# Refining a nanobody against a DUF1801 protein

A phenylalanine sits in a loop of this target, offering its aromatic ring to an approaching binder. Nearby lie a methionine, a tyrosine and several positively charged side chains. The target is a bacterial DUF1801 domain-containing protein, and the binder is a nanobody. All structures here are computer models, and all effects on binding are predicted from them rather than measured.

Target sequence: MQRKLDSPEAYRKAVPEHQKELFEKVRAAIFEAVPEIEEINEFGMLGYPGLANLAAQKHHVSLYVLPEILAKHKDRFPGTSCGKSCLRFKKADQADSEKLVKLLKEVRKTRLARE

Starting nanobody: QVQLQESGGGLVQAGGSLRLSCAASGGDFDDYGMGWFRQAPGKEREFVAASNPGGDSTYYADSVRGRFTISRDNAKNTVYLEMNSLKPEDTAVYYCAAEDYVDDAFSNDRFYDFWGQGTQVTVSS

Predicted complex (target, then binder):
């Protein structure tokens, strides 16, 4: 999704129906990993400061995370496309919630250690 | 997945022109925004130009606007940077990069996941 929207709630409502299950599954893992995380709009997507960015794209849902942590976890998500800082999910079963929470908690721990 | 290879760099006199090419393989090129970045010795990498997947929206750093033109040929999985009126300060390694298309993030290298190895452009006075 490539449009600016006024709020995270508006962004979520604009996610295409065929992607909503996958999108919300990844989003739920973010809040499970860090329950008090702030959710904002930035860069035309959802932002979670110090943790991640989340976008519904044309053919996949993209989760952007710290590249050094992503490198440690990328092999745990079979069927996904992985770049330097992004996991790309096409189907909800590729987005294993427990593995996502583990990845996200490690990102959070790493960011806090640098403070 | 996506692998990128730049070509067309070299040595050129100030005021001259070069055309850089970036060939993409191993992915669905039509789904990616494409960007050019450059890095001079001792400086941070900086944004040069970007194109949306369709090629109908293009973006430029102020320092190159009017001199450089980004274009893409989706049938050939290739993006180009035509550089005119080159200046010594354009000397750098030029990198091609691909991102999931995000309008507000086109100049932010954080969101470009796939990168080429770079091609050297040297502009002599």
């Amino acid at each position: 999704m490539q449009r600016k929207l006024d709020s995270p709630e508006a962004y979520r409502k604009a996610v295409p129906e065929h992607q909503k299950e996958l999108f919300e599954k990844v989003r739920a893992a973010i809040f499970e990993a860090v329950p008090e995380i702030e959710e904002i709009n930035e860069f035309g997507m959802l932002g979670y400061p110090g943790l991640a960015n989340l976008a519904a794209q044309k053919h996949h849902v993209s989760l952007y995370v710290l590249p050094e942590i992503l490198a440690k976890h990328k092999d745990r998500f079979p069927g996904t496309s992985c770049g330097k800082s992004c996991l790309r999910f096409k189907k909800a079963d590729q987005a294993d919630s427990e593995k996502l929470v583990k990845l996200l908690k490690e990102v959070r721990k790493t960011r806090l250690a640098r403070e | 997945q996506v692998q990128l290879q730049e070509s067309g760099g070299g040595l050129v006199q100030a005021g001259g022109s070069l055309r850089l090419s970036c060939a993409a393989s191993g992915g669905d090129f039509d789904d990616y925004g494409m960007g050019w970045f450059r890095q001079a010795p001792g400086k941070e990498r900086e944004f040069v130009a970007a194109s949306n997947p369709g090629g109908d929206s293009t973006y430029y750093a102020d320092s190159v606007r009017g001199r450089f033109t980004i274009s893409r040929d989706n049938a050939k999985n290739t993006v180009y940077l035509e550089m005119n009126s080159l200046k010594p300060e354009d000397t750098a390694v030029y990198y091609c990069a691909a991102e999931d298309y995000v309008d507000d993030a086109f100049s932010n290298d954080r969101f470009y996941d796939f990168w080429g190895q770079g091609t050297q452009v040297t502009v002599s006075s």

Residues are numbered sequentially along each chain, not by an antibody scheme.

At the start, the nanobody's CDR3 loop makes most of the contacts. Its Val102 and Phe111 lie against the target's Phe43 and Met45, while its Asp100 and Asp113 form salt bridges with the target's Arg88. From CDR1, Asp31 pairs with the target's Lys58. Each step mutates the nanobody and compares the result with the parent sequence, the best design up to that point.

## Step 1: Positions 99, 101, 104 and 110

With Glu99→Met, Tyr101→Trp, Asp104→Gly and Arg110→Phe, the nanobody is expected to be a much stronger binder. This variant becomes the parent sequence.

Arg110 hydrogen-bonded to the target's Asn53. Phe110 gives that up and settles against the target's Tyr64, Val65 and Ser85, keeping the backbone hydrogen bond to Ser85. Burying a ring against this partly nonpolar surface plausibly helps.

Gly104 loses the aspartate's salt bridge to the target's Lys4 and only grazes Phe43 and Gly44. Trp101 keeps just the backbone hydrogen bond to the target's Gln2, and position 99 makes no lasting contact either way. Elsewhere, the nanobody's Val102 gains contact with Gly44, its Ala105 eases off Phe43, and its Asp100 and Asp113 lose hydrogen bonds to Ser62 and Ser85, respectively. With four simultaneous mutations, none can take the credit alone.

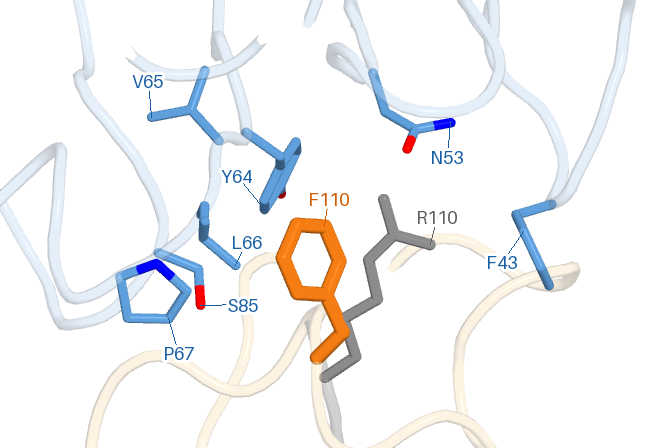
Arg110→Phe beside the target's Asn53, Tyr64, Val65 and Ser85, with the old side chain in gray, the new one in orange and target residues in blue. Here and below, any dashes link polar atoms that lie close in one sampled model; the text goes by what most predictions agree on, which may be fewer bonds.

## Step 2: Position 110

Phe110→Glu is expected to give a far weaker binder, so the parent sequence stays.

The phenylalanine covered the target's Tyr64 and Val65. With glutamate, the model finds no reliable arrangement of the complex, leaving no new contacts to inspect. A likely reason is that a carboxylate is costly to strip of water and cannot replace the ring's broad nonpolar face.

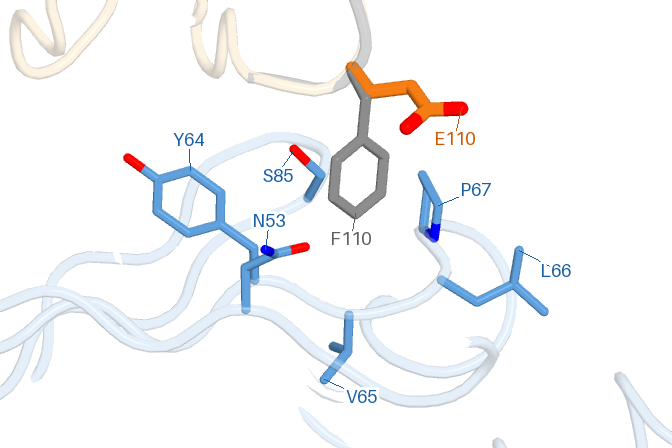
Phe110→Glu with the target's Tyr64, Val65 and Ser85.

## Step 3: Positions 100, 104, 110 and 112

Combining Asp100→Tyr, Gly104→Thr, Phe110→Trp and Tyr112→Glu makes a much weaker predicted binder, and none of these mutations is kept.

The variant has no trustworthy placement on the target. Tyrosine cannot reproduce Asp100's salt bridge to the target's Arg88, and tryptophan needs more room beside Tyr64 than Phe110 did. The nanobody's Gly104 and Tyr112 hardly met the target, but they may help shape CDR3. Any of the four could be responsible.

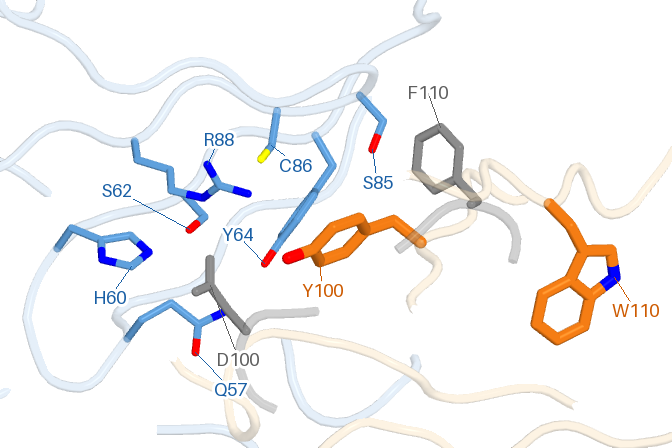
Phe110→Trp and Asp100→Tyr near the target's His60, Tyr64, Ser85 and Arg88.

## Step 4: Position 102

After Val102→Tyr, the design is expected to be a weaker binder. Valine stays.

Val102 rested against the target's Gly44 and Met45. Tyrosine keeps Met45, leaves Gly44 and reaches Ala55, Gln57 and Tyr64, hydrogen-bonding to Gln57. Those added contacts do not explain the decline. Perhaps valine's compact, branched shape simply fits the target's loop better.

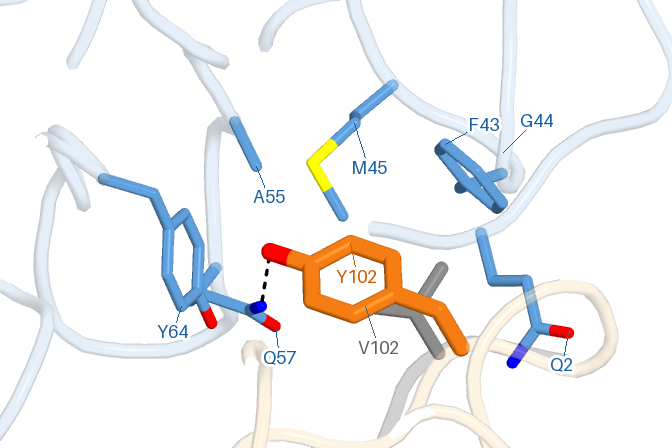
Val102→Tyr among the target's Gly44, Met45, Ala55, Gln57 and Tyr64.

## Step 5: Positions 102, 103 and 105

The mutations Val102→Asp, Asp103→Glu and Ala105→Val are expected to weaken binding greatly. The parent sequence is unchanged.

The model cannot place this variant with confidence. Asp102 would bring a charge to the spot where valine met the target's Gly44 and Met45, which makes it a reasonable suspect. The nanobody's Asp103 only brushed the target's Gln2, and its Ala105 only brushed Phe43 and Met45, but their replacements may also contribute.

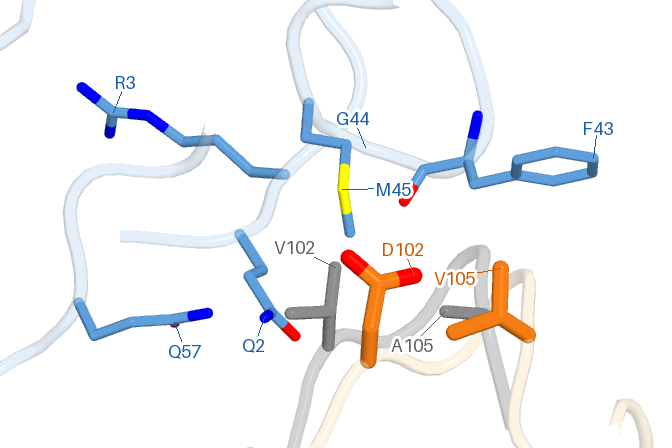
Val102→Asp and Ala105→Val near the target's Phe43, Gly44 and Met45.

## Step 6: Position 104

Gly104→Arg yields what is expected to be a far weaker binder, and glycine is retained.

Gly104 made only glancing contact with the target's Phe43 and Gly44, yet this one mutation leaves the binding mode uncertain. Glycine may allow a close approach or a backbone turn that larger residues hinder. Arginine would also add positive charge near the target's Lys4. A residue can matter even when it touches very little.

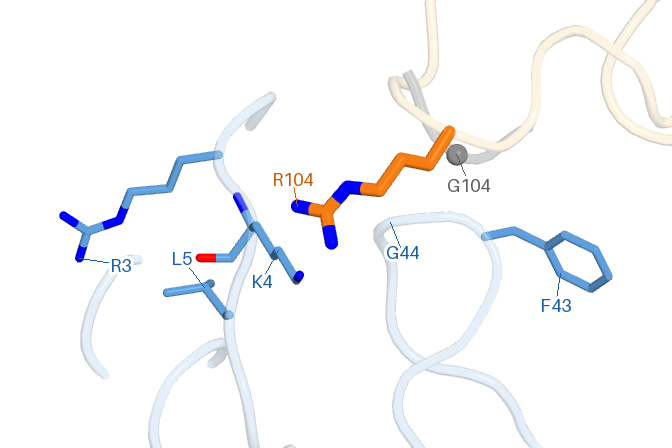
Gly104→Arg, laid onto the parent's pose, near the target's Lys4, Phe43 and Gly44.

## Step 7: Position 111

With Phe111→Trp, the nanobody is expected to be a much weaker binder. The mutation is dropped.

Phe111 nestled among the target's Phe43, Met45, Asn53 and Tyr64. Tryptophan keeps all of these except Met45. Its neighbors adjust too: the nanobody's Val102 moves from Gly44 to Phe43, and its Asp100 gains hydrogen bonds to Ser62 and Tyr64. The rearrangement suggests that the larger ring is an awkward fit.

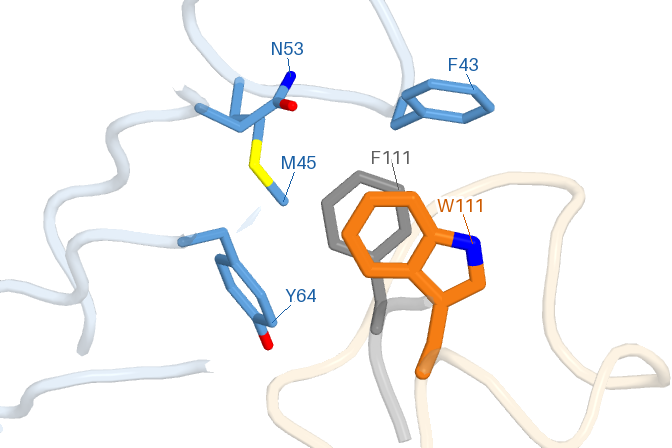
Phe111→Trp among the target's Phe43, Met45, Asn53 and Tyr64.

## Step 8: Position 111

Phe111→Tyr is expected to produce a far weaker binder, so the parent sequence keeps its phenylalanine.

Tyrosine still meets the target's Phe43, Met45 and Tyr64, and its contact with Asn53 becomes a hydrogen bond. The nanobody's Val102 and Ala105 also gain contact with Phe43. These contacts alone do not account for so large a loss. Together with step 7, the result suggests a snug pocket that tolerates neither extra bulk nor a polar group on the ring.

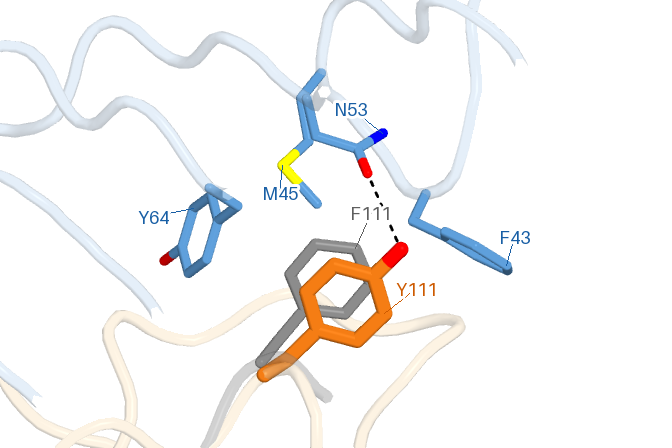
Phe111→Tyr with the target's Phe43, Met45, Asn53 and Tyr64.

## Step 9: Position 108

The Asn108→Val variant is expected to be a stronger binder, and it takes over as the parent sequence.

Asparagine only skimmed the target's Phe43, whereas valine sits firmly against it. Since this is the sole mutation, the predicted gain belongs to it. A small hydrocarbon side chain probably shields the aromatic ring from water better than a polar amide does.

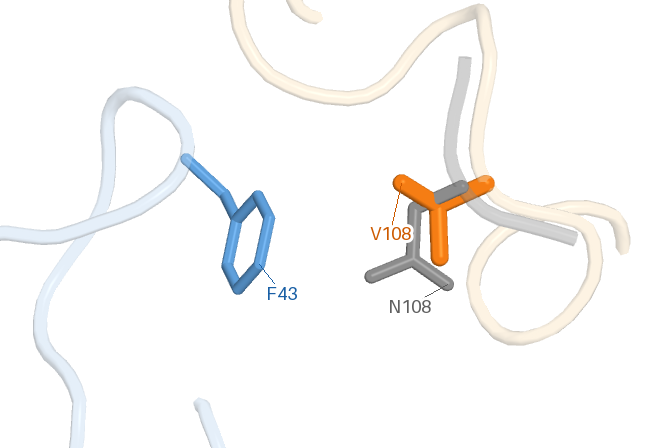
Asn108→Val beside the target's Phe43.

## Step 10: Positions 102, 111 and 113

A much weaker binder is predicted when Val102→Phe, Phe111→Tyr and Asp113→Leu are made together. All three are discarded.

No dependable complex emerges. Tyr111 was already unfavorable alone, and Phe102 puts a ring beside the target's Met45, much as tyrosine did in step 4. Leucine cannot make Asp113's salt bridge to the target's Arg88 or its side-chain hydrogen bonds to the backbone around Ser85. In this company, the cost of that change cannot be judged.

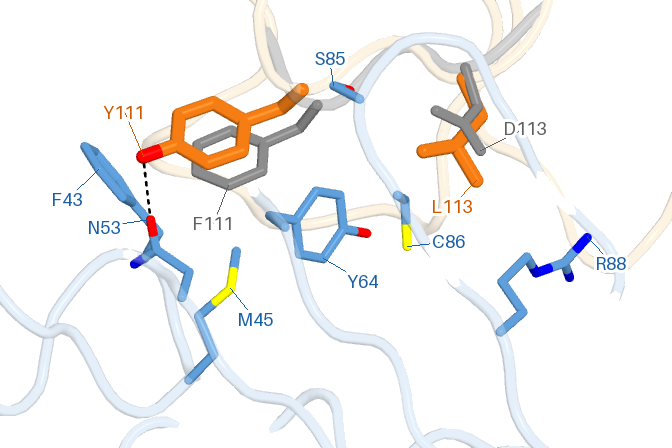
Asp113→Leu and Phe111→Tyr near the target's Phe43, Tyr64, Cys86 and Arg88.

## Step 11: Positions 103, 107 and 113

Carrying Asp103→Glu, Ser107→Leu and Asp113→Ala, the design is expected to be a stronger binder. All three mutations pass into the new parent sequence.

Asp113 paired with the target's Arg88 and hydrogen-bonded to its backbone from Gly83 to Cys86. Alanine retains only the backbone-to-backbone bond with Lys84. Meanwhile, the nanobody's Tyr32 gains a hydrogen bond to Arg88, and its framework residue Trp115 comes to rest against Lys84. Positions 103 and 107 have no steady target contact before or after.

The aspartate's bonds may have barely repaid the cost of burying its charge, and the new contacts may compensate for them. An indirect effect of Glu103 or Leu107 on the loop is also possible.

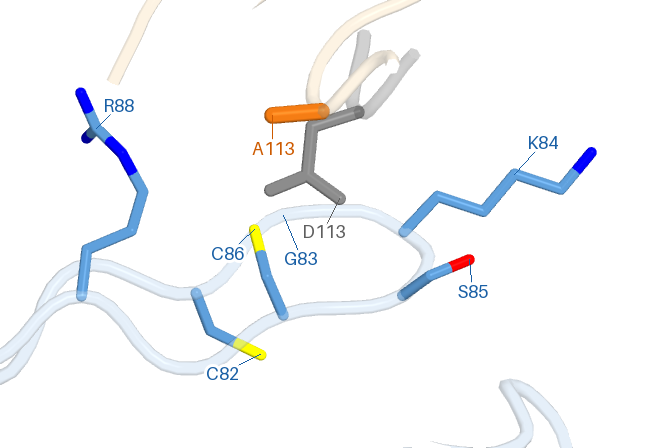
Asp113→Ala beside the target's Gly83, Lys84, Ser85, Cys86 and Arg88.

## Step 12: Positions 32, 100, 104 and 112

Tyr32→Ile, Asp100→Met, Gly104→Pro and Tyr112→Glu together are expected to make a far weaker binder. The parent sequence stands.

The model settles on no convincing pose. The nanobody's Tyr32 and Asp100 both made polar contacts with the target's Arg88, which isoleucine and methionine cannot replace. Proline also constrains the backbone where glycine left it free. The effects of these changes, and of Glu112, cannot be separated.

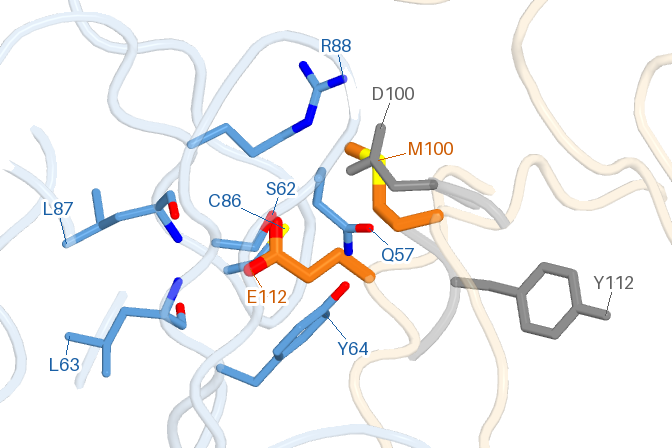
Asp100→Met and Tyr112→Glu, laid onto the parent's pose, with the target's Gln57, Tyr64 and Arg88.

## Step 13: Position 110

Made in the current parent sequence, Phe110→Glu is again expected to give a much weaker binder and is not kept.

As in step 2, the ring against the target's Tyr64, Val65 and Ser85 is gone, and the complex cannot be modelled reliably. The mutations adopted since then evidently do not offset this swap.

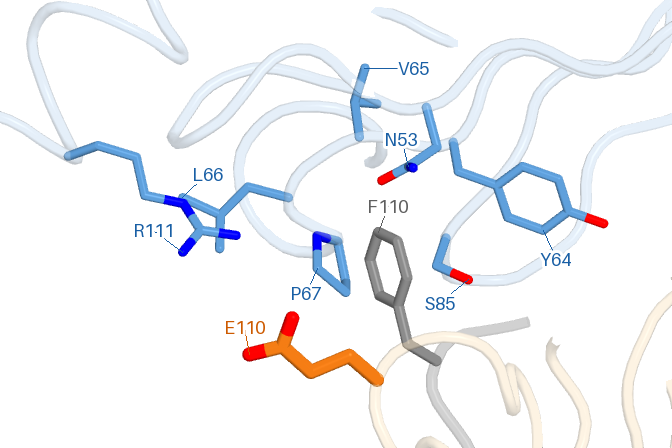
Phe110→Glu near the target's Asn53, Tyr64, Val65 and Ser85.

## Step 14: Positions 31, 100, 111 and 112

With Asp31→Tyr, Asp100→Thr, Phe111→Leu and Tyr112→Glu, predicted binding is far weaker. The parent sequence is retained.

This variant's position on the target is unresolved. It removes the charges that paired Asp31 with the target's Lys58 and Asp100 with its Arg88, and it takes the aromatic ring out of the pocket beside Phe43. Glu112 appears here as in steps 3 and 12, but always with other mutations, so its own role remains unknown.

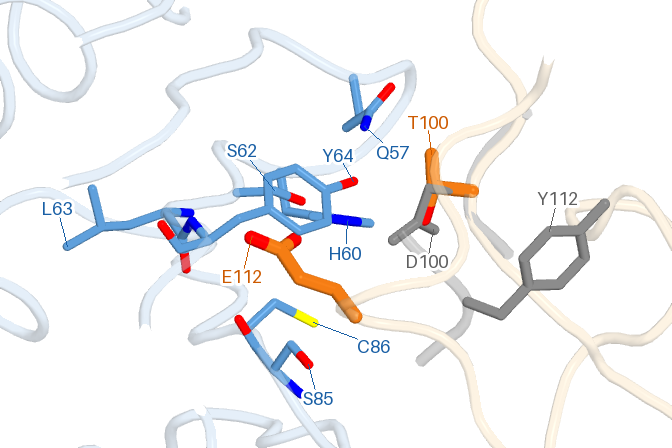
Asp100→Thr and Tyr112→Glu, laid onto the parent's pose, near the target's Gln57, His60 and Tyr64.

## Step 15: Positions 102, 111 and 112

The variant with Val102→Pro, Phe111→Leu and Tyr112→Asn is expected to be a much weaker binder and is set aside.

Again there is no reliable pose. The nanobody's Val102 and Phe111 both leaned on the target's Met45, while its Tyr112 scarcely reached Lys84. Proline may distort the loop, and leucine may fill the pocket less well than a flat ring, though neither is tested alone.

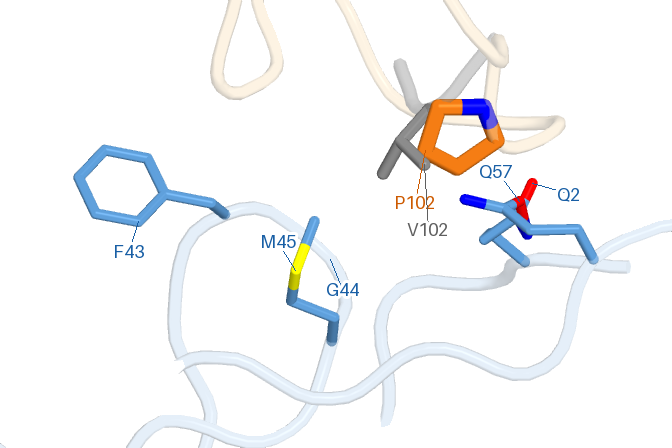
Val102→Pro, laid onto the parent's pose, beside the target's Phe43, Gly44 and Met45.

## Step 16: Positions 32, 102 and 113

Introducing Tyr32→Asp, Val102→Met and Ala113→Gly gives a design expected to bind far more weakly. The parent sequence carries on.

The contacts change little. Asp32 turns the hydrogen bond with the target's Arg88 into a salt bridge, Met102 still meets Gly44 and Met45, and Gly113 keeps the backbone bond to Lys84. Nothing there explains the drop. Methionine and glycine are more flexible than the residues they replace, so a less well-organized CDR3 is one possibility.

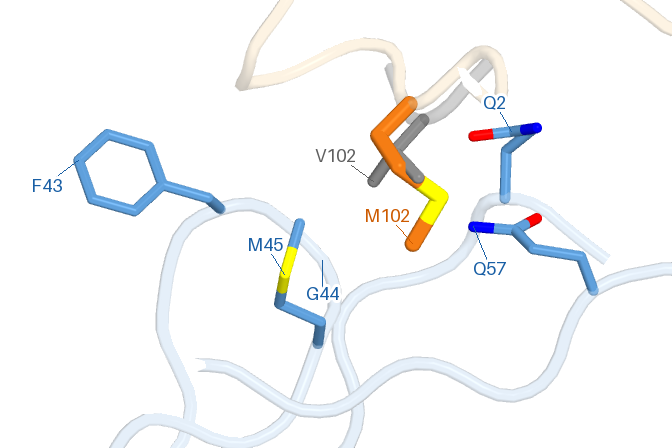
Val102→Met beside the target's Phe43, Gly44 and Met45.

## Step 17: Positions 100, 104, 110 and 111

Asp100→Gly, Gly104→Glu, Phe110→Met and Phe111→Ile add up to a far weaker predicted binder. None is adopted.

The model cannot dock this variant with any certainty. It lacks both rings that lay against the target's Tyr64, loses Asp100's bonds to His60 and Arg88, and adds a side chain at position 104. Several of these changes could plausibly disrupt the interface.

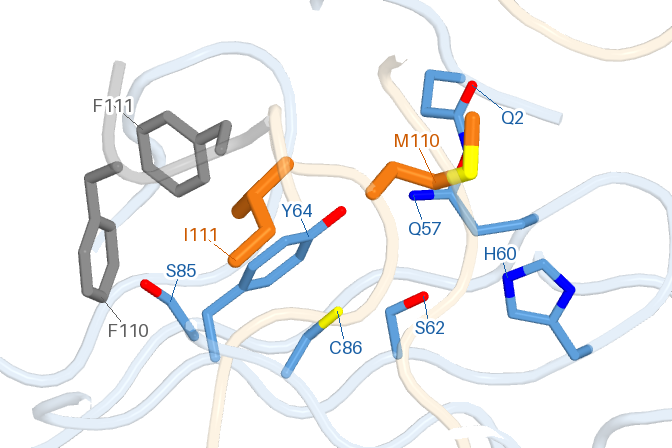
Phe110→Met and Phe111→Ile, laid onto the parent's pose, with the target's Tyr64, Ser85 and Cys86.

## The resulting design

The best design is the one from step 11. It carries Glu99→Met, Tyr101→Trp, Asp103→Glu, Asp104→Gly, Ser107→Leu, Asn108→Val, Arg110→Phe and Asp113→Ala. Its interface is modelled with confidence, and it is expected to be a much stronger binder than the starting nanobody.

Final nanobody: QVQLQESGGGLVQAGGSLRLSCAASGGDFDDYGMGWFRQAPGKEREFVAASNPGGDSTYYADSVRGRFTISRDNAKNTVYLEMNSLKPEDTAVYYCAAMDWVEGAFLVDFFYAFWGQGTQVTVSS

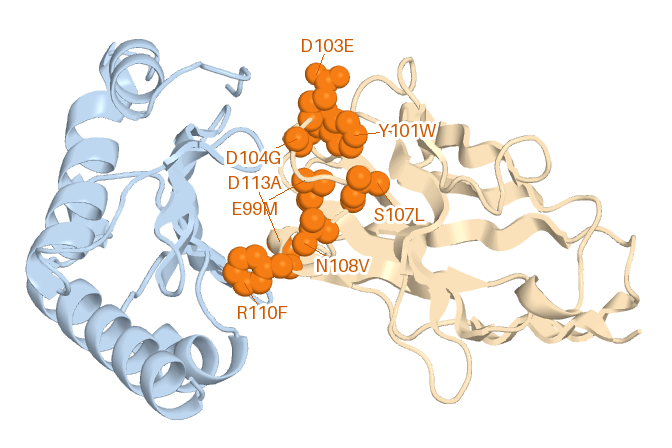
The whole final complex, with the target in pale blue, the nanobody in pale orange and side chains that differ from the start as orange spheres.

## What this target wants from a binder

The predictions favor a closely fitted nonpolar core in CDR3. The nanobody's Phe111 sits among the target's Phe43, Met45, Asn53 and Tyr64, with Phe110 alongside against Tyr64 and Val65. Compact valines complete the core, at position 102 against Gly44 and Met45 and at position 108 against Phe43. Position 104 does best as glycine.

Around this core, the favored design keeps polar partners for the target's basic residues: Asp31 for Lys58, and Asp100 and Tyr32 for Arg88. These positions change only in combinations, so the evidence for them is less direct. Alanine suffices at position 113, where the backbone bonds to the target's Lys84.

The predictions argue against glutamate at position 110, tryptophan or tyrosine at 111, tyrosine at 102 and arginine at 104. They also warn against judging a mutation by its new hydrogen bonds or salt bridges, since several variants gain one and are still expected to be weaker binders.